User: The target is the regulatory protein RecX from Pseudomonadota.

Target sequence: MRRSEASVPEAASGEAGPPDAAGLAERSARAGALRLLARREHSADELRRKLLAKGHPAQAVDRALDHLREKRLLSDERFVAAFVQQHAGRGQGPVRIRAALRTRGVADETVERALQTAGVDWEALARGVRQRKFGAVPAQGLTERAKQARFLQYRGFSAEQIRAALAGGAIEDGDIEWD

Starting minibinder: DEFERRLRVLLYLYLDLKERRRDDDDDDDDDEIRAFRRQFRRLIRVARRNHPSAAARLERFFRRNAGDDDDD

Predicted starting complex, target first:
Amino acid sequence: MRRSEASVPEAASGEAGPPDAAGLAERSARAGALRLLARREHSADELRRKLLAKGHPAQAVDRALDHLREKRLLSDERFVAAFVQQHAGRGQGPVRIRAALRTRGVADETVERALQTAGVDWEALARGVRQRKFGAVPAQGLTERAKQARFLQYRGFSAEQIRAALAGGAIEDGDIEWD
Amino acid sequence: DEFERRLRVLLYLYLDLKERRRDDDDDDDDDEIRAFRRQFRRLIRVARRNHPSAAARLERFFRRNAGDDDDD
Repeated sequence: MRRSEASVPEAASGEAGPPDAAGLAERSARAGALRLLARREHSADELRRKLLAKGHPAQAVDRALDHLREKRLLSDERFVAAFVQQHAGRGQGPVRIRAALRTRGVADETVERALQTAGVDWEALARGVRQRKFGAVPAQGLTERAKQARFLQYRGFSAEQIRAALAGGAIEDGDIEWD
Repeated sequence: DEFERRLRVLLYLYLDLKERRRDDDDDDDDDEIRAFRRQFRRLIRVARRNHPSAAARLERFFRRNAGDDDDD
């Protein structure tokens, strides 16, 4: 049975009328943002910079990003959480991660919440990083402890985390078993 | 979880392209929709192997929100 299609309406809906120039610019920026997000997470600041560099008008970019936040397709919280997990998995400590995220335009409060809720035992991570670099034998003597502390500081661990990582071994030469 | 996120982003891109196609009948939009369908099928195939429950949820969401298929 073939239905009659003689009067199928083609009228746009109330919000779907012909878009004005601002609406077209916003949709163009939004599509660009979605293509970038399909490749990986982005911070809002990084996404904004990329879209501006591609020539999208600032107002269109800001409207597009607000829309993507509302749909939860853009989230600094998710970006930071993934960033923390990835960089911790590469043996980076929270001091280095915090600095890197600051250059990415992420609010300090978002970064601190993510570091606290990441489920990373930073002291255990520092111990693991030390062991992978220097071996299972604990640092013996002040010179070796200082060397290992400088390495862990470079990897971005805090003084407390470094002390904890080195406390798993001998602190002074007298701890060495002479037997 | 990363596959689920990427598929969700691609779904919203598809809806955006579909809305634009309806507004101006651009032939370039038809090519982009075909490219989207190829990429979506590829990604969902990978997700089915690694994240089958997430893949199933995304396929159902796609049918409800993006597909014009008759599910009689």

Advisor: All structures and binding outcomes here are computed estimates, and none has been measured.

User: What does V9L do?

Advisor: It brings a large predicted loss. The binder's Val9, on helix 1, rests against the target's Leu34, Leu37 and Ala38, and with leucine there is no reliable pose. The longer side chain may fit this hydrophobic patch poorly.

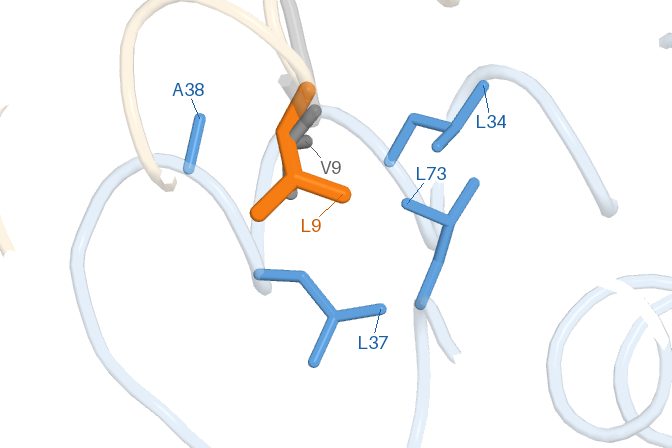
V9L near target Leu34, Leu37 and Ala38, with the old side chain gray, the new one orange and target residues blue. Only one of the repeated predictions is pictured each time, with dashes for its possible hydrogen bonds; a bond that most other predictions lack is treated as absent in the text.

User: And R5L/L13V/E32K?

Advisor: This mutant is far less likely to bind, by the model, and finds no convincing pose. Originally, binder Arg5 hydrogen-bonds to the backbone of target Leu37, binder Leu13 meets target Ala31 and Leu34, and binder Glu32 pairs with target Arg35. Any of the three substitutions could be responsible.

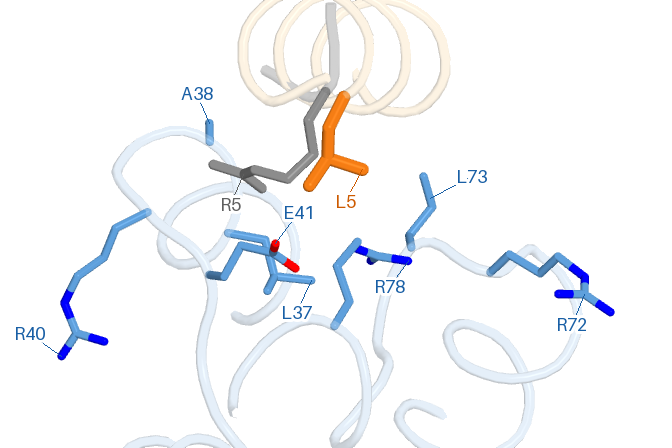
R5L near target Leu37, Arg40 and Glu41.

User: What about R6Y?

Advisor: Predicted binding is sharply reduced. Binder Arg6 donates a hydrogen bond to the backbone of target Ala38. The mutant has no dependable pose, perhaps because a rigid ring cannot reproduce that reach.

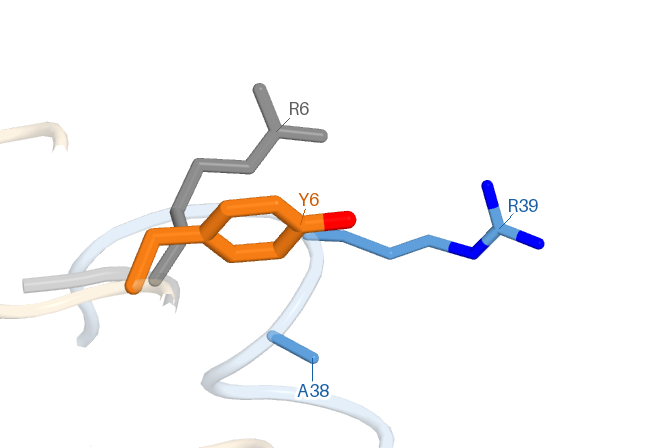
R6Y near target Ala38 and Arg39.

User: How does L17I/D23N fare?

Advisor: Predicted binding is improved, making this the running best. Binder residue 17 gives up a faint contact with target Arg35, and residue 23 its salt bridge to target Arg27. The pose shifts, and binder Tyr12 gains packing against target Leu34. That may outweigh the losses, though neither substitution can be credited alone.

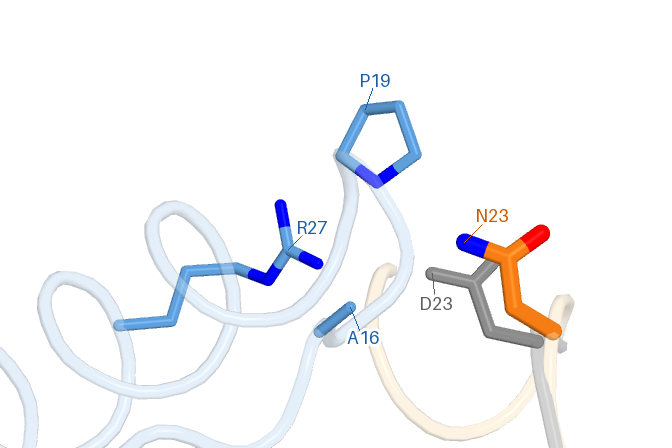
D23N near target Pro19 and Arg27.

User: What does R6Y do on this background?

Advisor: Again there is a large predicted loss, with no reliable pose. The repeat suggests that tyrosine cannot replace binder Arg6 at the backbone of target Ala38.

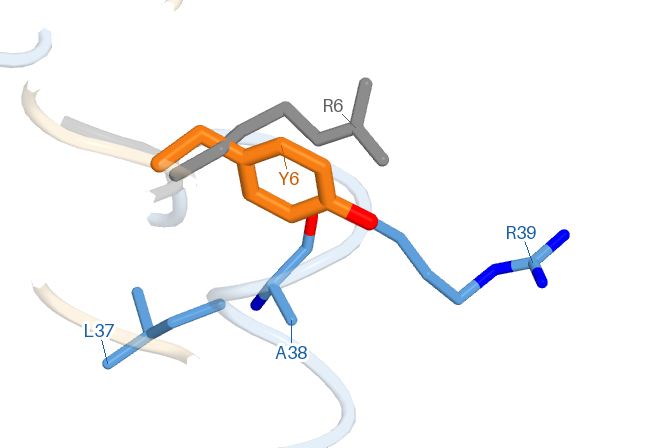
R6Y, overlaid on the earlier pose, near target Leu37, Ala38 and Arg39.

User: And L10F?

Advisor: By the model, it is much less likely to bind. Binder Leu10 lies against target Ala38, whereas phenylalanine makes no lasting contact. Keeping the position hydrophobic is apparently not enough.

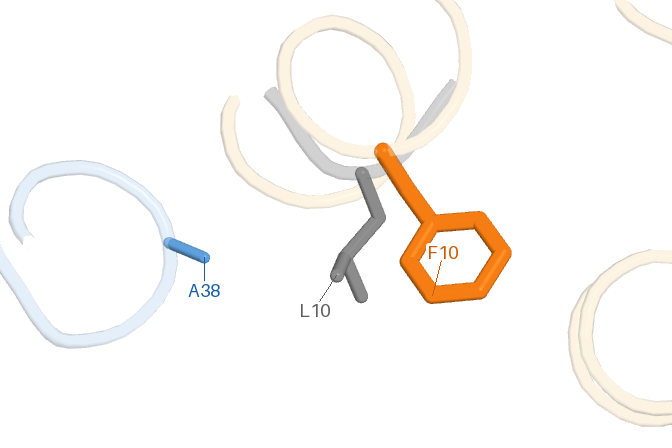
L10F near target Ala38.

User: What happens with E2I?

Advisor: Predicted binding drops steeply, and no trustworthy pose emerges. Binder Glu2 only grazes target Arg39, Arg40 and Glu41, so its contacts hardly explain the drop.

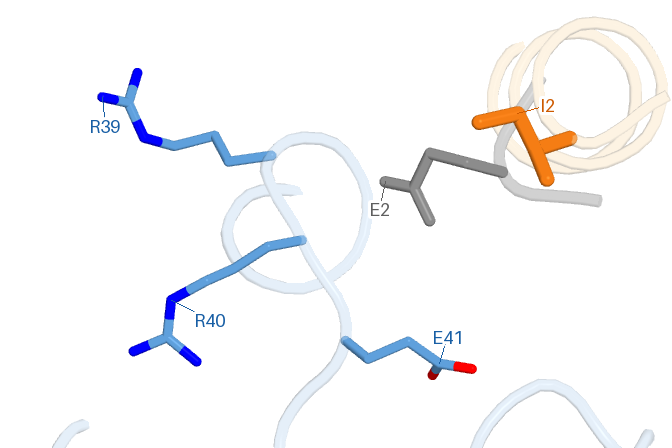
E2I, overlaid on the earlier pose, near target Arg39, Arg40 and Glu41.

User: How about L10W/D16S?

Advisor: The pair gives a predicted loss. Binder Trp10 keeps the contact with target Ala38, so bulk alone probably does not explain L10F. Binder Ser16 loses aspartate's salt bridge to target Arg30 and just brushes Ala31, a plausible cost. In the shifted pose, target Glu41 pairs with binder Arg5 but also nears the like-charged binder Glu2.

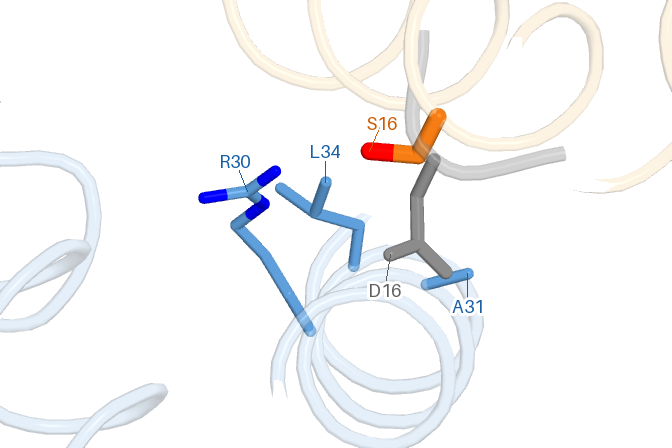
D16S near target Arg30, Ala31 and Leu34, with the old binder overlaid on the new pose.

User: What does L15N/R20A/D28A do?

Advisor: It yields a predicted gain and becomes the running best. Binder positions 15 and 28 make no steady target contact before or after, while Ala20, like Arg20, sits against target Arg27. Removing that positive charge may help Arg27 form its new salt bridges with binder Asp16 and Glu32, although the substitutions are not separated. Binder Arg5 also gains a bridge to target Glu41.

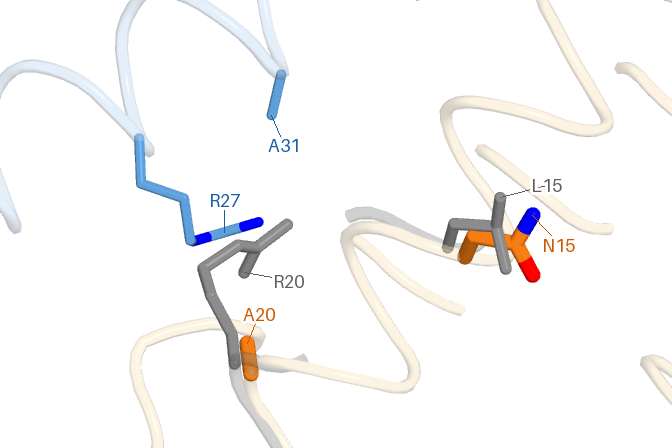
R20A and L15N, with target Arg27 and Ala31.

User: And A47V?

Advisor: Predicted binding is reduced. Neither residue at this helix 2 position steadily touches the target, yet binder Glu32 loses target Arg27, and binder Gln39 loses its hydrogen bond to the backbone of target Arg35. The bulkier valine may nudge the helix.

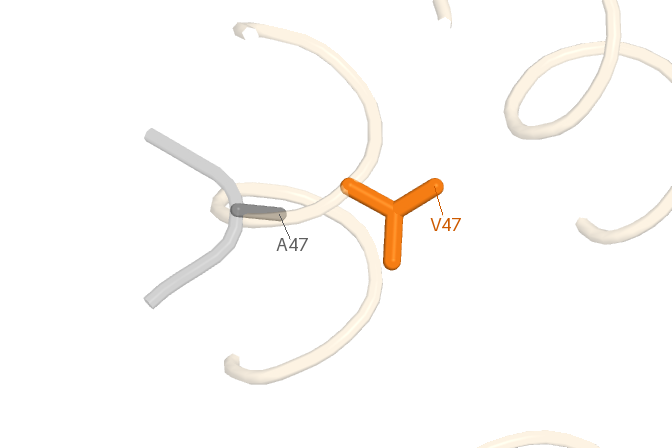
A47V, with no target residue close enough to draw.

User: What about R5L/L10F?

Advisor: The predicted loss is large. Binder Leu5 touches target Glu41 and Arg78 but cannot make arginine's hydrogen bond or salt bridge, and binder Phe10 again misses target Ala38. The pose moves, and binder Ala20 and Glu32 lose target Arg27. Since L10F is harmful alone, the share due to R5L is unclear.

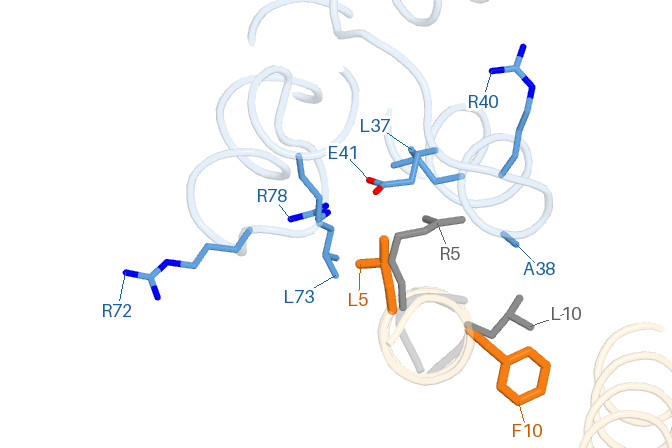
R5L and L10F near target Leu37, Ala38, Glu41 and Arg78.

User: How does D29E fare?

Advisor: It is far less likely to bind, by the model. This binder loop position has no stable target contact either way, but the pose shifts. Binder Arg5 trades target Leu37 and Glu41 for the backbone of Ala38 and Arg39, binder Arg8 picks up Glu41, and binder Val9 loses Leu37. Why one extra methylene does this is unexplained.

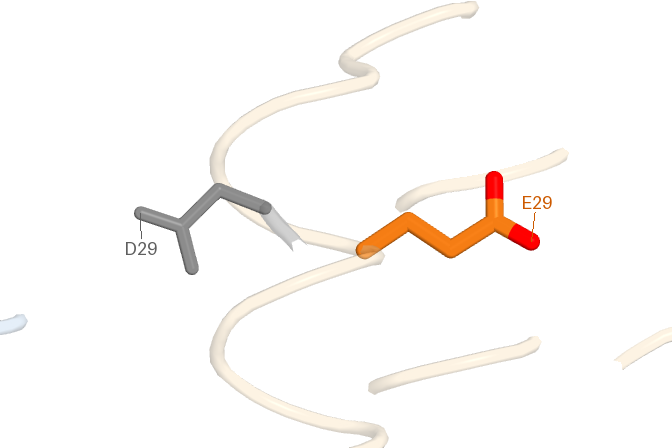
D29E, with the old binder overlaid on the new pose and no target residue close enough to draw.

User: And L13R/A20R/D25E?

Advisor: Predicted binding is reduced. Binder Arg13 loses leucine's contact with target Ala31 and approaches the like-charged Arg35, while binder Arg20 only skims target Arg27. Binder Glu25 gains a salt bridge to Arg27, but binder Asp16 and Glu32 lose theirs, and binder Arg5 loses target Glu41. Added positive charge probably suits this arginine-rich face poorly.

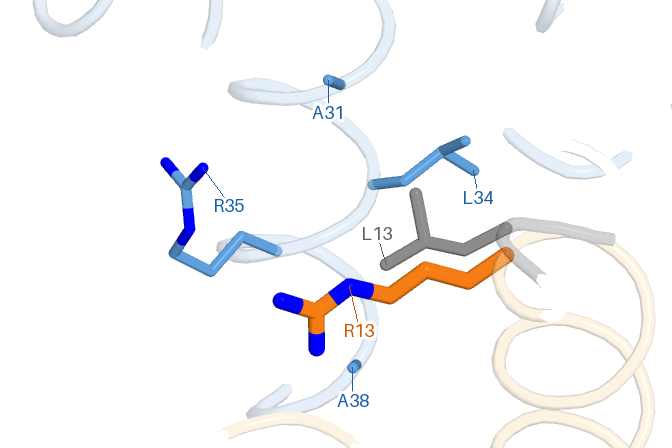
L13R near target Ala31, Leu34 and Arg35.

User: What does A20E/D25S do?

Advisor: The result is a predicted loss. Binder Glu20 scarcely reaches target Arg27, where alanine packs, and binder Ser25 loses aspartate's light contacts with target Pro19 and Leu24. An opposite charge nearby does not guarantee a salt bridge.

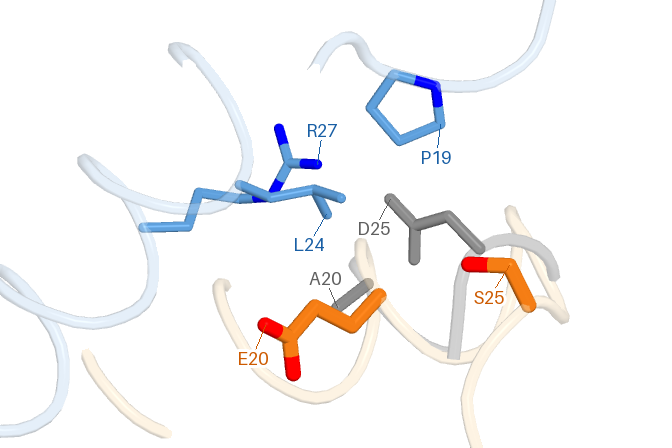
A20E and D25S near target Pro19, Leu24 and Arg27.

User: How about R6K/R8Q/E32D?

Advisor: Predicted binding is essentially unchanged, so the running best stays. Binder Lys6 hydrogen-bonds to the backbone of target Arg39 instead of Ala38. Binder Gln8 removes a like charge near target Arg78 but loosens contact with Leu73. The shorter binder Asp32 keeps target Arg35 and loses Arg27, while binder Tyr12 gains packing with target His67. These effects may cancel.

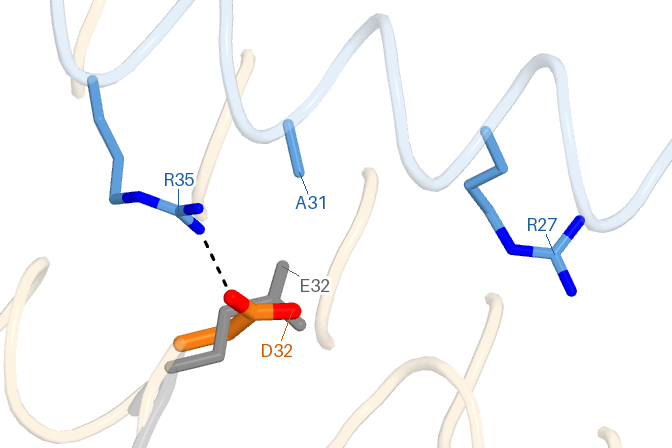
E32D near target Arg27 and Arg35.

User: And R8D/V9I/A20Y?

Advisor: Predicted binding is greatly reduced. Binder Asp8 loses target Leu73, and binder Glu32 its bridge to target Arg27. Binder Ile9 keeps valine's partners and adds target Leu73, and binder Tyr20 adds target Leu24, so extra contacts need not mean a better fit. No single substitution can be blamed.

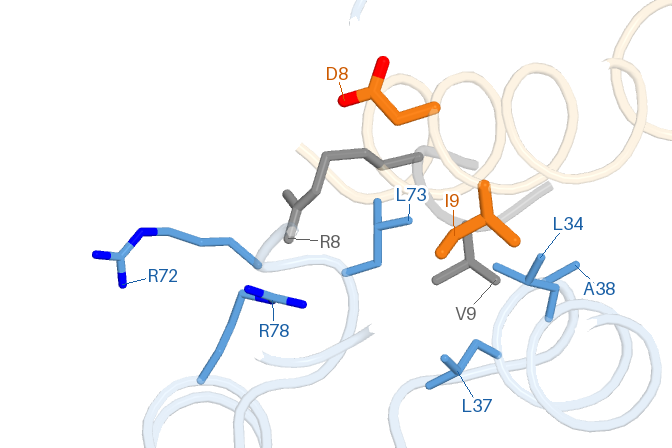
V9I and R8D near target Leu34, Leu37, Ala38 and Leu73.

User: What happens with Q39L?

Advisor: This mutant is more likely to bind, by the model, and becomes the running best. On helix 2, binder Gln39 touches target Arg35 and hydrogen-bonds to its backbone. Leucine gives up that bond but lies against both target Arg35 and Arg39, probably benefiting from their nonpolar stretches.

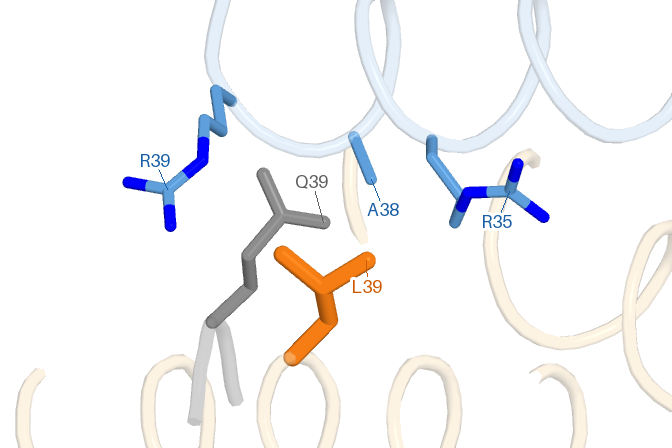
Q39L near target Arg35, Ala38 and Arg39.

User: Which design is best overall?

Advisor: The one carrying L15N/L17I/R20A/D23N/D28A/Q39L. It has a confidently modelled interface and a large predicted gain over the start.

Final sequence: DEFERRLRVLLYLYNDIKEARRNDDDDADDDEIRAFRRLFRRLIRVARRNHPSAAARLERFFRRNAGDDDDD

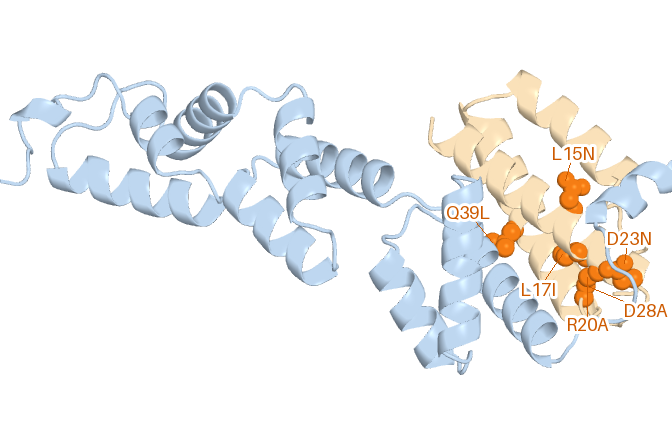
The final complex, with the target pale blue, the binder pale orange and side chains that differ from the start as orange spheres.

User: What does this target want from a binder?

Advisor: The predictions favor a hydrophobic helix face, with binder Val9, Leu10 and Leu13 covering target Ala31, Leu34, Leu37 and Ala38, and binder Tyr12 reaching target Leu34, His67, Lys71 and Leu73. Binder positions 5 and 6 suit long, basic side chains that hydrogen-bond to the target backbone, with Arg5 also pairing with target Glu41.

The target's arginines appear to want both acidic and nonpolar partners: binder Asp16 and Glu32 for target Arg27 and Arg30, a small binder Ala20 against Arg27, and binder Leu39 against target Arg35 and Arg39.

The predictions disfavor the binder substitutions V9L, R6Y and L10F and, less certainly, positive charge at binder positions 13 and 20. They also favor keeping binder Glu2, Asp29 and Ala47, although these make little or no target contact.